Biochemist: The target is a PadR N-terminal domain-containing transcription regulator from the TACK group.

Target sequence: MRPPEDPLVSFVRGSYRLIILSLLESSVMHGYQILKTLERITGQKPKISTLYSILKDMERNGFLASRMEETRRIYRLTEKGRKVLNEFRSRIGEGAFRILEVILTPRASSP

Starting minibinder: NDLFRIIWDFLKGARKAVLSAERIRKKNGSSSSVKKAVRLASIFAYIALDGYDSFPDISDDPDERKALQELADKLKKDLDELNQ

Folding the sequences together gives this model.
Amino acid sequence: MRPPEDPLVSFVRGSYRLIILSLLESSVMHGYQILKTLERITGQKPKISTLYSILKDMERNGFLASRMEETRRIYRLTEKGRKVLNEFRSRIGEGAFRILEVILTPRASSP
Amino acid sequence: NDLFRIIWDFLKGARKAVLSAERIRKKNGSSSSVKKAVRLASIFAYIALDGYDSFPDISDDPDERKALQELADKLKKDLDELNQ
């Protein structure tokens, strides 16, 4: 068994699919750009094999499409992927925000 | 099916965060850095459970619905133990 990892890293890994949908909403990206963006968010480099397995699975399920441009594979969000992202935001976002506000707001010293 | 893997990974990531915080506390005892790890993992678990609860129709497949419910129940149990 490996030493326990930072809880943030574990949670971000579970959120990769959601993060990828959000990244591709406004732009196309090749896999290395996605990798570097995930690394910037977490401070740790994702395993390349894990990222490409997720991208392949998301493409197989129709959330993403890709094409070769020169020497790089470029990913884009499909209409199905956009619909899922919008549905997630409409159902979850405000509730999760409220939970974070309650938990992160100190109460001991406040009026 | 379309949302199943997304929500599954979300719940699993939160559960791994809770279990990691528990291991950190077991190894290092009760310090300010341990308390921060416990607080963060608790927040992540609440977010993931809220996500799960917000999608009552995640999958038409009863096996997938059962698997998600079992994972959510395990997360709730592990979260309760973490907060003890």
């Amino acid at each position: 068994m490996r030493p326990p990892e930072d809880p943030l890293v574990s949670f971000v890994r579970g959120s990769y699919r959601l993060i990828i949908l959000s990244l591709l909403e406004s732009s196309v990206m090749h896999g290395y750009q996605i990798l570097k963006t995930l690394e910037r968010i977490t401070g740790q480099k994702p395993k390349i094999s894990t990222l490409y397995s997720i991208l392949k699975d998301m493409e197989r399920n129709g959330f993403l499409a890709s094409r070769m441009e020169e020497t790089r594979r470029i990913y884009r969000l499909t209409e199905k992927g956009r619909k899922v992202l919008n549905e997630f935001r409409s159902r979850i976002g405000e509730g999760a925000f409220r939970i974070l506000e309650v938990i992160l707001t100190p109460r001991a010293s406040s009026p | 099916n379309d949302l199943f893997r997304i929500i599954w990974d979300f719940l699993k990531g939160a559960r791994k965060a809770v279990l990691s915080a528990e291991r950190i506390r077991k190894k290092n005892g009760s310090s300010s850095s341990v308390k921060k790890a416990v607080r963060l993992a608790s927040i992540f678990a609440y977010i993931a459970l809220d996500g799960y609860d917000s999608f009552p129709d995640i999958s038409d497949d009863p096996d997938e619905r059962k698997a998600l419910q079992e994972l959510a129940d395990k997360l709730k149990k592990d979260l309760d133990e973490l907060n003890q």

Structural biologist: All structures and binding outcomes here are computational predictions, not measurements.

Biochemist: What happens with Ile6His and Ala37Met together in the binder?

Structural biologist: The calculation strongly disfavors them. Ile6, in the first helix, rests against the target's Arg17, Leu18 and Phe63, while Ala37, in the second, only grazes its Pro7. Polar histidine may suit that greasy patch poorly, or methionine may crowd, but the mutant has no reliable placement from which to judge.

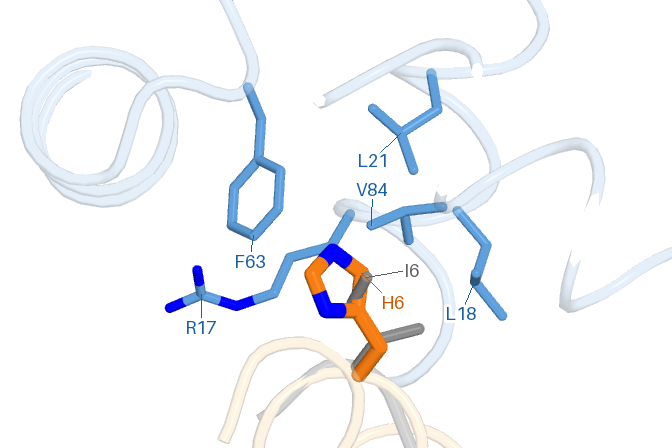
Ile6His near the target's Arg17, Leu18 and Phe63, with the old side chain gray, the new one orange and target residues blue. Only one of the repeated predictions is pictured each time, with dashes for its possible hydrogen bonds; the text counts only contacts that most of the models share.

Biochemist: And Asp9Ser, in the first helix?

Structural biologist: Predicted affinity falls. Asp9 touches the target's Gly14 and forms a salt bridge with its Arg17. Serine offers Arg17 only an uncharged hydrogen bond, and a new salt bridge from binder Arg5 to target Asp57 apparently cannot compensate.

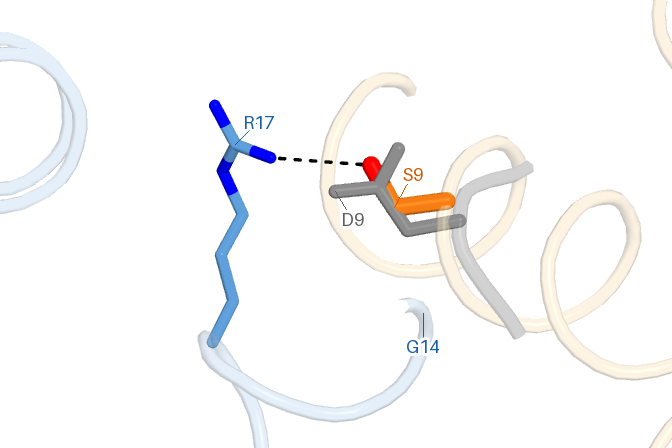
Asp9Ser with the target's Gly14 and Arg17.

Biochemist: What about Ile47Phe, in the second helix?

Structural biologist: It is predicted to bind more weakly. Isoleucine meets the target's Leu100, whereas the ring lies against Phe11, Ile92, Ala96 and Ile99 instead. Wider contact brings no benefit, perhaps because the bulk fits awkwardly.

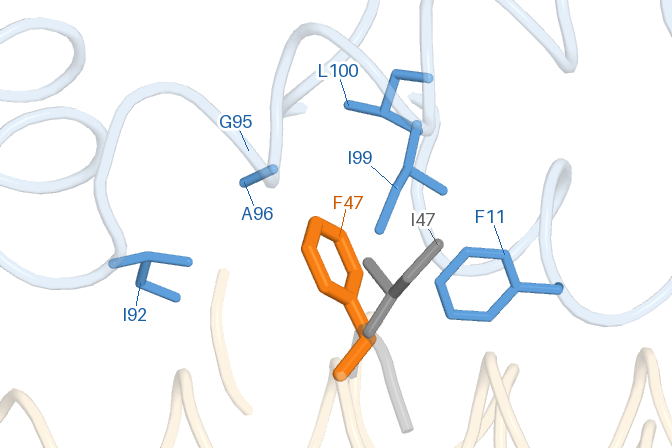
Ile47Phe among the target's Phe11, Ile92, Ala96, Ile99 and Leu100.

Biochemist: How does Lys27Gln fare?

Structural biologist: Predicted affinity rises, and this mutant becomes the working design. Lys27, late in the first helix, has no lasting target contact, but glutamine settles against the target's Pro4. A neutral side chain may sit more easily by that proline. Binder Phe44 also reaches target Ile103.

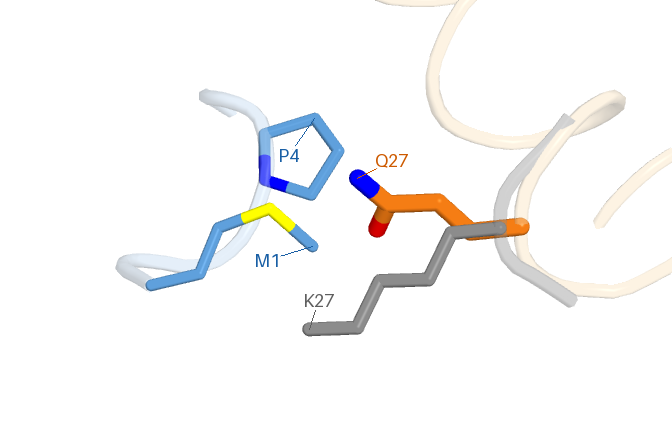
Lys27Gln beside the target's Met1 and Pro4.

Biochemist: Suppose we add Arg5Asn and Phe44Tyr.

Structural biologist: The calculation favors the pair, and both join Gln27 in the working design. Asn5 still touches the target's Arg17, without setting one positive charge beside another. Tyr44 keeps phenylalanine's contacts with target Pro7, Leu8, Phe11 and Ile103. Relief of repulsion is plausible, but neither change can be credited separately.

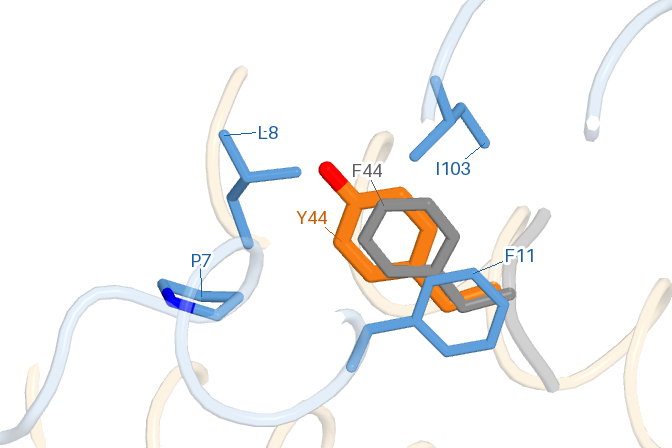
Phe44Tyr with the target's Pro7, Leu8, Phe11 and Ile103.

Biochemist: What do Asp2Asn and Ile47Leu do?

Structural biologist: Together they lower predicted affinity. Asn2 still touches the target's Lys80 but cannot form aspartate's salt bridge. Leu47 keeps target Leu100 and trades Ile99 for Ala96. Nearby, binder Asp50 loses its hold on the target's Ala96 and Gly93 backbone. Either site could be responsible.

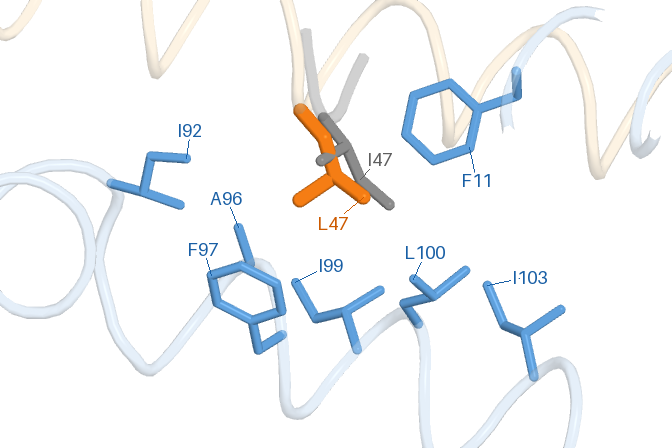
Ile47Leu near the target's Ala96, Ile99 and Leu100.

Biochemist: And Asp2Asn alone?

Structural biologist: That mutant is predicted to bind much more weakly. Position 2 stays against the target's Phe63, but the Lys80 salt bridge is gone, as are Asp50's contacts across the binder. The two side chains are similar in size, so charge probably matters. The contacts don't explain why adding Ile47Leu softens the loss.

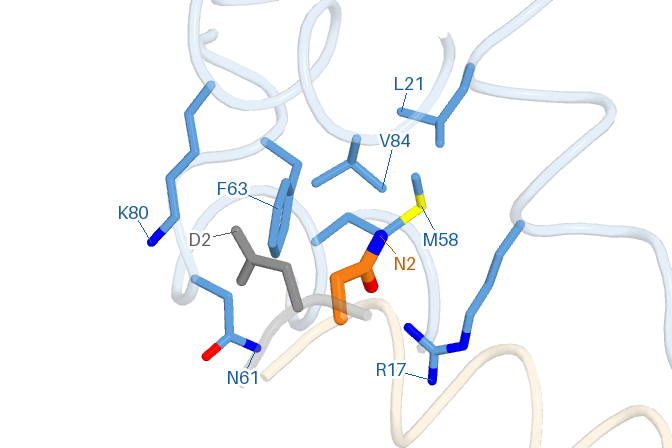
Asp2Asn near the target's Phe63 and Lys80.

Biochemist: What about Asn1Met, at the binder's tip?

Structural biologist: The calculation disfavors it. Asn1 has no persistent partner, while methionine lies against the target's Val84 and Glu87. Binder Asn5 and Ile6 gain contacts too, so the interface offers no clear reason for the decline.

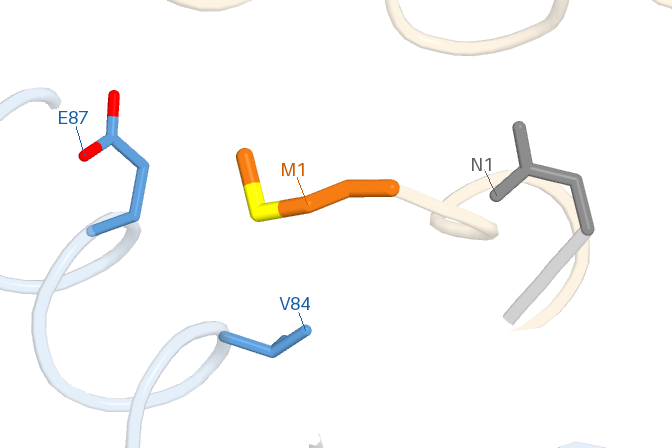
Asn1Met by the target's Val84 and Glu87, with the old binder laid onto the new pose.

Biochemist: How about Arg23Glu with Ile47Leu?

Structural biologist: Weaker binding is predicted. Glu23 touches the target's Pro4 as arginine does, though it may put negative charge near target Glu5. Leu47 adds Ala96 to the Ile99 and Leu100 contacts, and Asp50 again lets go of the target. The two effects can't be separated.

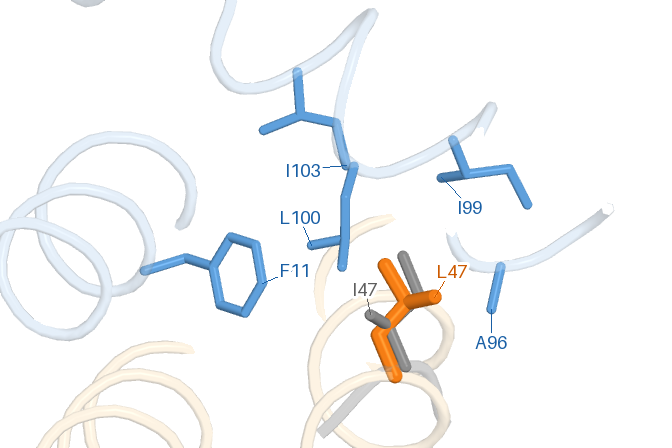
Ile47Leu with the target's Phe11, Ala96, Ile99 and Leu100.

Biochemist: And Ile47Leu with Gly51Ala, a helical turn away?

Structural biologist: Predicted affinity falls sharply. Leu47 shifts from the target's Ile99 to Ala96, and Ala51 meets its Phe88, where glycine has no regular contact. Asp50 loses Gly93 and Ala96, as in the other Leu47 mutants. Leucine may displace it, although Asp2Asn alone causes the same loss.

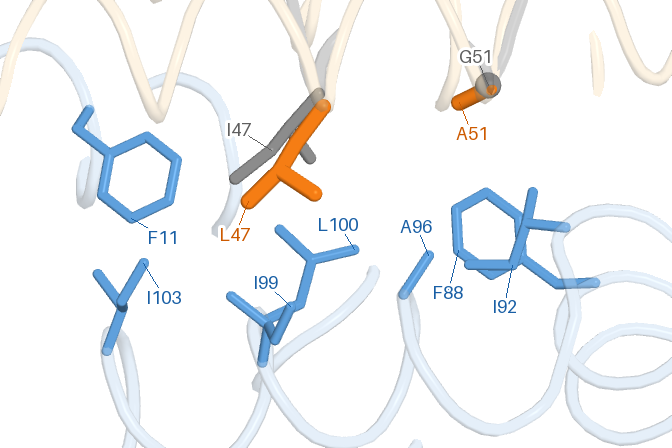
Ile47Leu and Gly51Ala near the target's Phe88, Ala96, Ile99 and Leu100.

Biochemist: What comes of Ala14Ile and Ser54Gly?

Structural biologist: They are heavily disfavored by the calculation. Ser54, ending the second helix, rests on the target's Arg91 and hydrogen-bonds with it, including to its backbone; glycine keeps none of that. Ile14 still meets target Phe11, but its bulk could push the first helix away. Both may contribute.

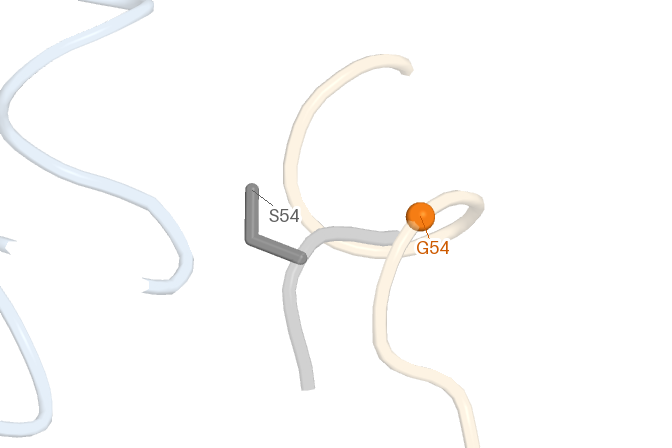
Ser54Gly, with the old binder laid onto the new pose and no target residue close enough to draw.

Biochemist: What does Gly51Ala do by itself?

Structural biologist: Predicted affinity is essentially unchanged, so the working design keeps glycine. The methyl group just brushes the target's Phe88 and Ile92, and binder Asp50 loses Ala96 but keeps its Gly93 hydrogen bond. That implicates Leu47, alone or combined with Ala51, in the earlier pair's steep fall.

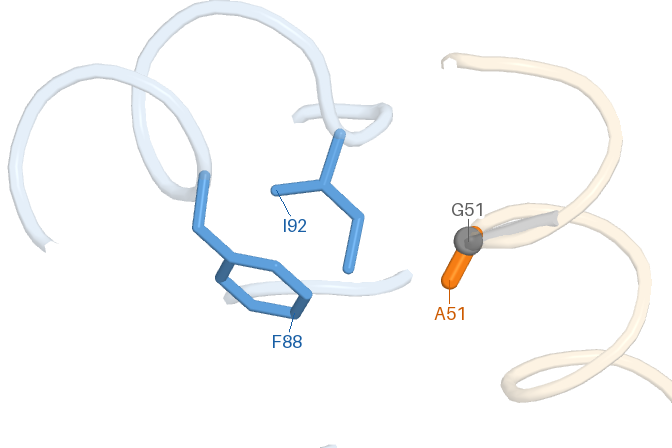
Gly51Ala beside the target's Phe88 and Ile92.

Biochemist: Consider Ser20Asp with Phe55Glu.

Structural biologist: Far weaker binding is predicted, with no trustworthy arrangement of the complex. Ser20 hydrogen-bonds to the backbone of the target's Glu5, and Phe55, in a loop, covers its Glu87, Phe88 and Arg91. Each new acid could face a target glutamate, and the aromatic packing is sacrificed too.

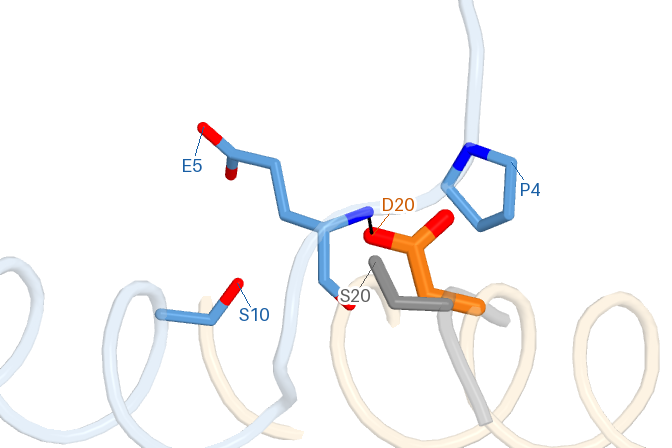
Ser20Asp near the target's Pro4, Glu5 and Ser10.

Biochemist: And Ile6Val?

Structural biologist: Predicted affinity drops steeply, and the model cannot place the binder with confidence. In the working design Ile6 leans on the target's Arg17. Valine is just one carbon smaller, suggesting that isoleucine's reach matters as well as its greasiness.

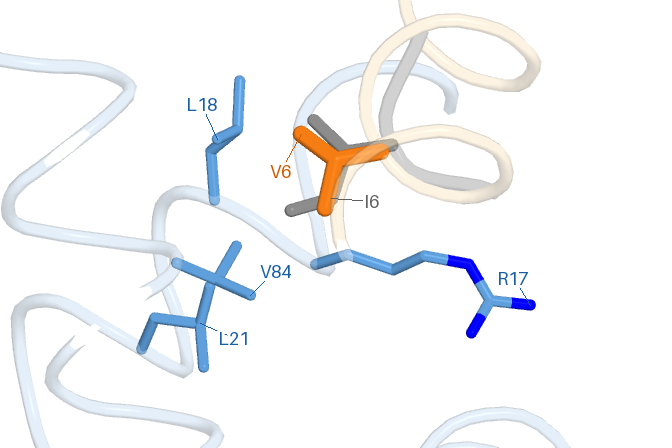
Ile6Val near the target's Arg17, Leu18, Leu21 and Val84.

Biochemist: What about Leu3Lys, early in the first helix?

Structural biologist: This mutant is predicted to bind more weakly. It exchanges packing on the target's Val84 for a salt bridge with its Glu87, while binder Tyr44 loses target Ile103. An exposed ion pair may be worth less than the hydrophobic contact.

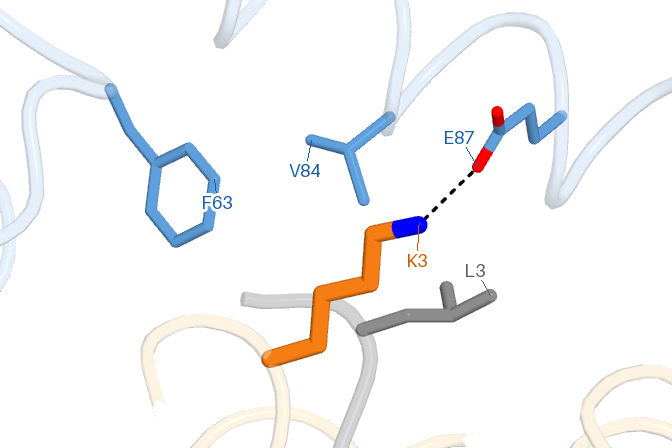
Leu3Lys with the target's Phe63, Val84 and Glu87.

Biochemist: And Ser20Ala with Arg23Ile?

Structural biologist: The calculation comes out strongly against them and finds no dependable binding position. Alanine lacks the hydroxyl that bonds to the target's Glu5 backbone, and isoleucine may not reach its Pro4 as arginine does. Both mutants lacking Ser20 fare badly, but each carries another change.

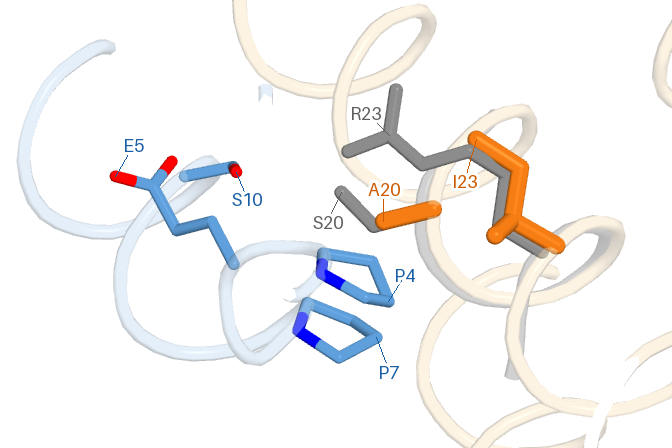
Ser20Ala and Arg23Ile near the target's Pro4, Glu5, Pro7 and Ser10.

Biochemist: Which design comes out best?

Structural biologist: The one carrying Arg5Asn, Lys27Gln and Phe44Tyr. It is predicted to bind much more tightly than the start, with a confidently modelled interface.

Its sequence: NDLFNIIWDFLKGARKAVLSAERIRKQNGSSSSVKKAVRLASIYAYIALDGYDSFPDISDDPDERKALQELADKLKKDLDELNQ

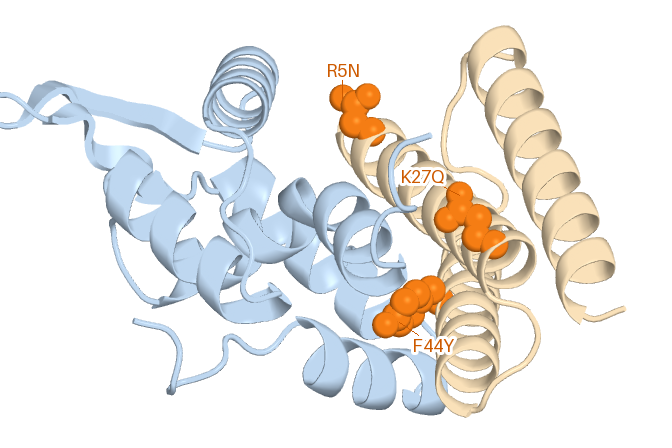
The whole final complex, with the target pale blue, the binder pale orange and side chains that differ from the start as orange spheres.

Biochemist: So what does this target want from a binder?

Structural biologist: The predictions favor acids at binder positions 2 and 9, opposite the target's Lys80 and Arg17, leucine at 3 against Val84, and isoleucine at both 6 and 47, against Arg17 and the Ile99 and Leu100 patch. Neutral glutamine at 27 suits target Pro4, and Asn5 with Tyr44 is favored as a pair.

The best model also sets binder Phe10, Ala14 and Tyr44 around target Phe11, and Phe55 on target Phe88, while Ser20, Asp50 and Ser54 hydrogen-bond to the target's backbone. The individual worth of these positions is less certain. The predictions argue against neutralizing Asp2 or Asp9, shortening Ile6, reshaping Ile47 or giving up those serines, and an added contact alone is no sign of improvement.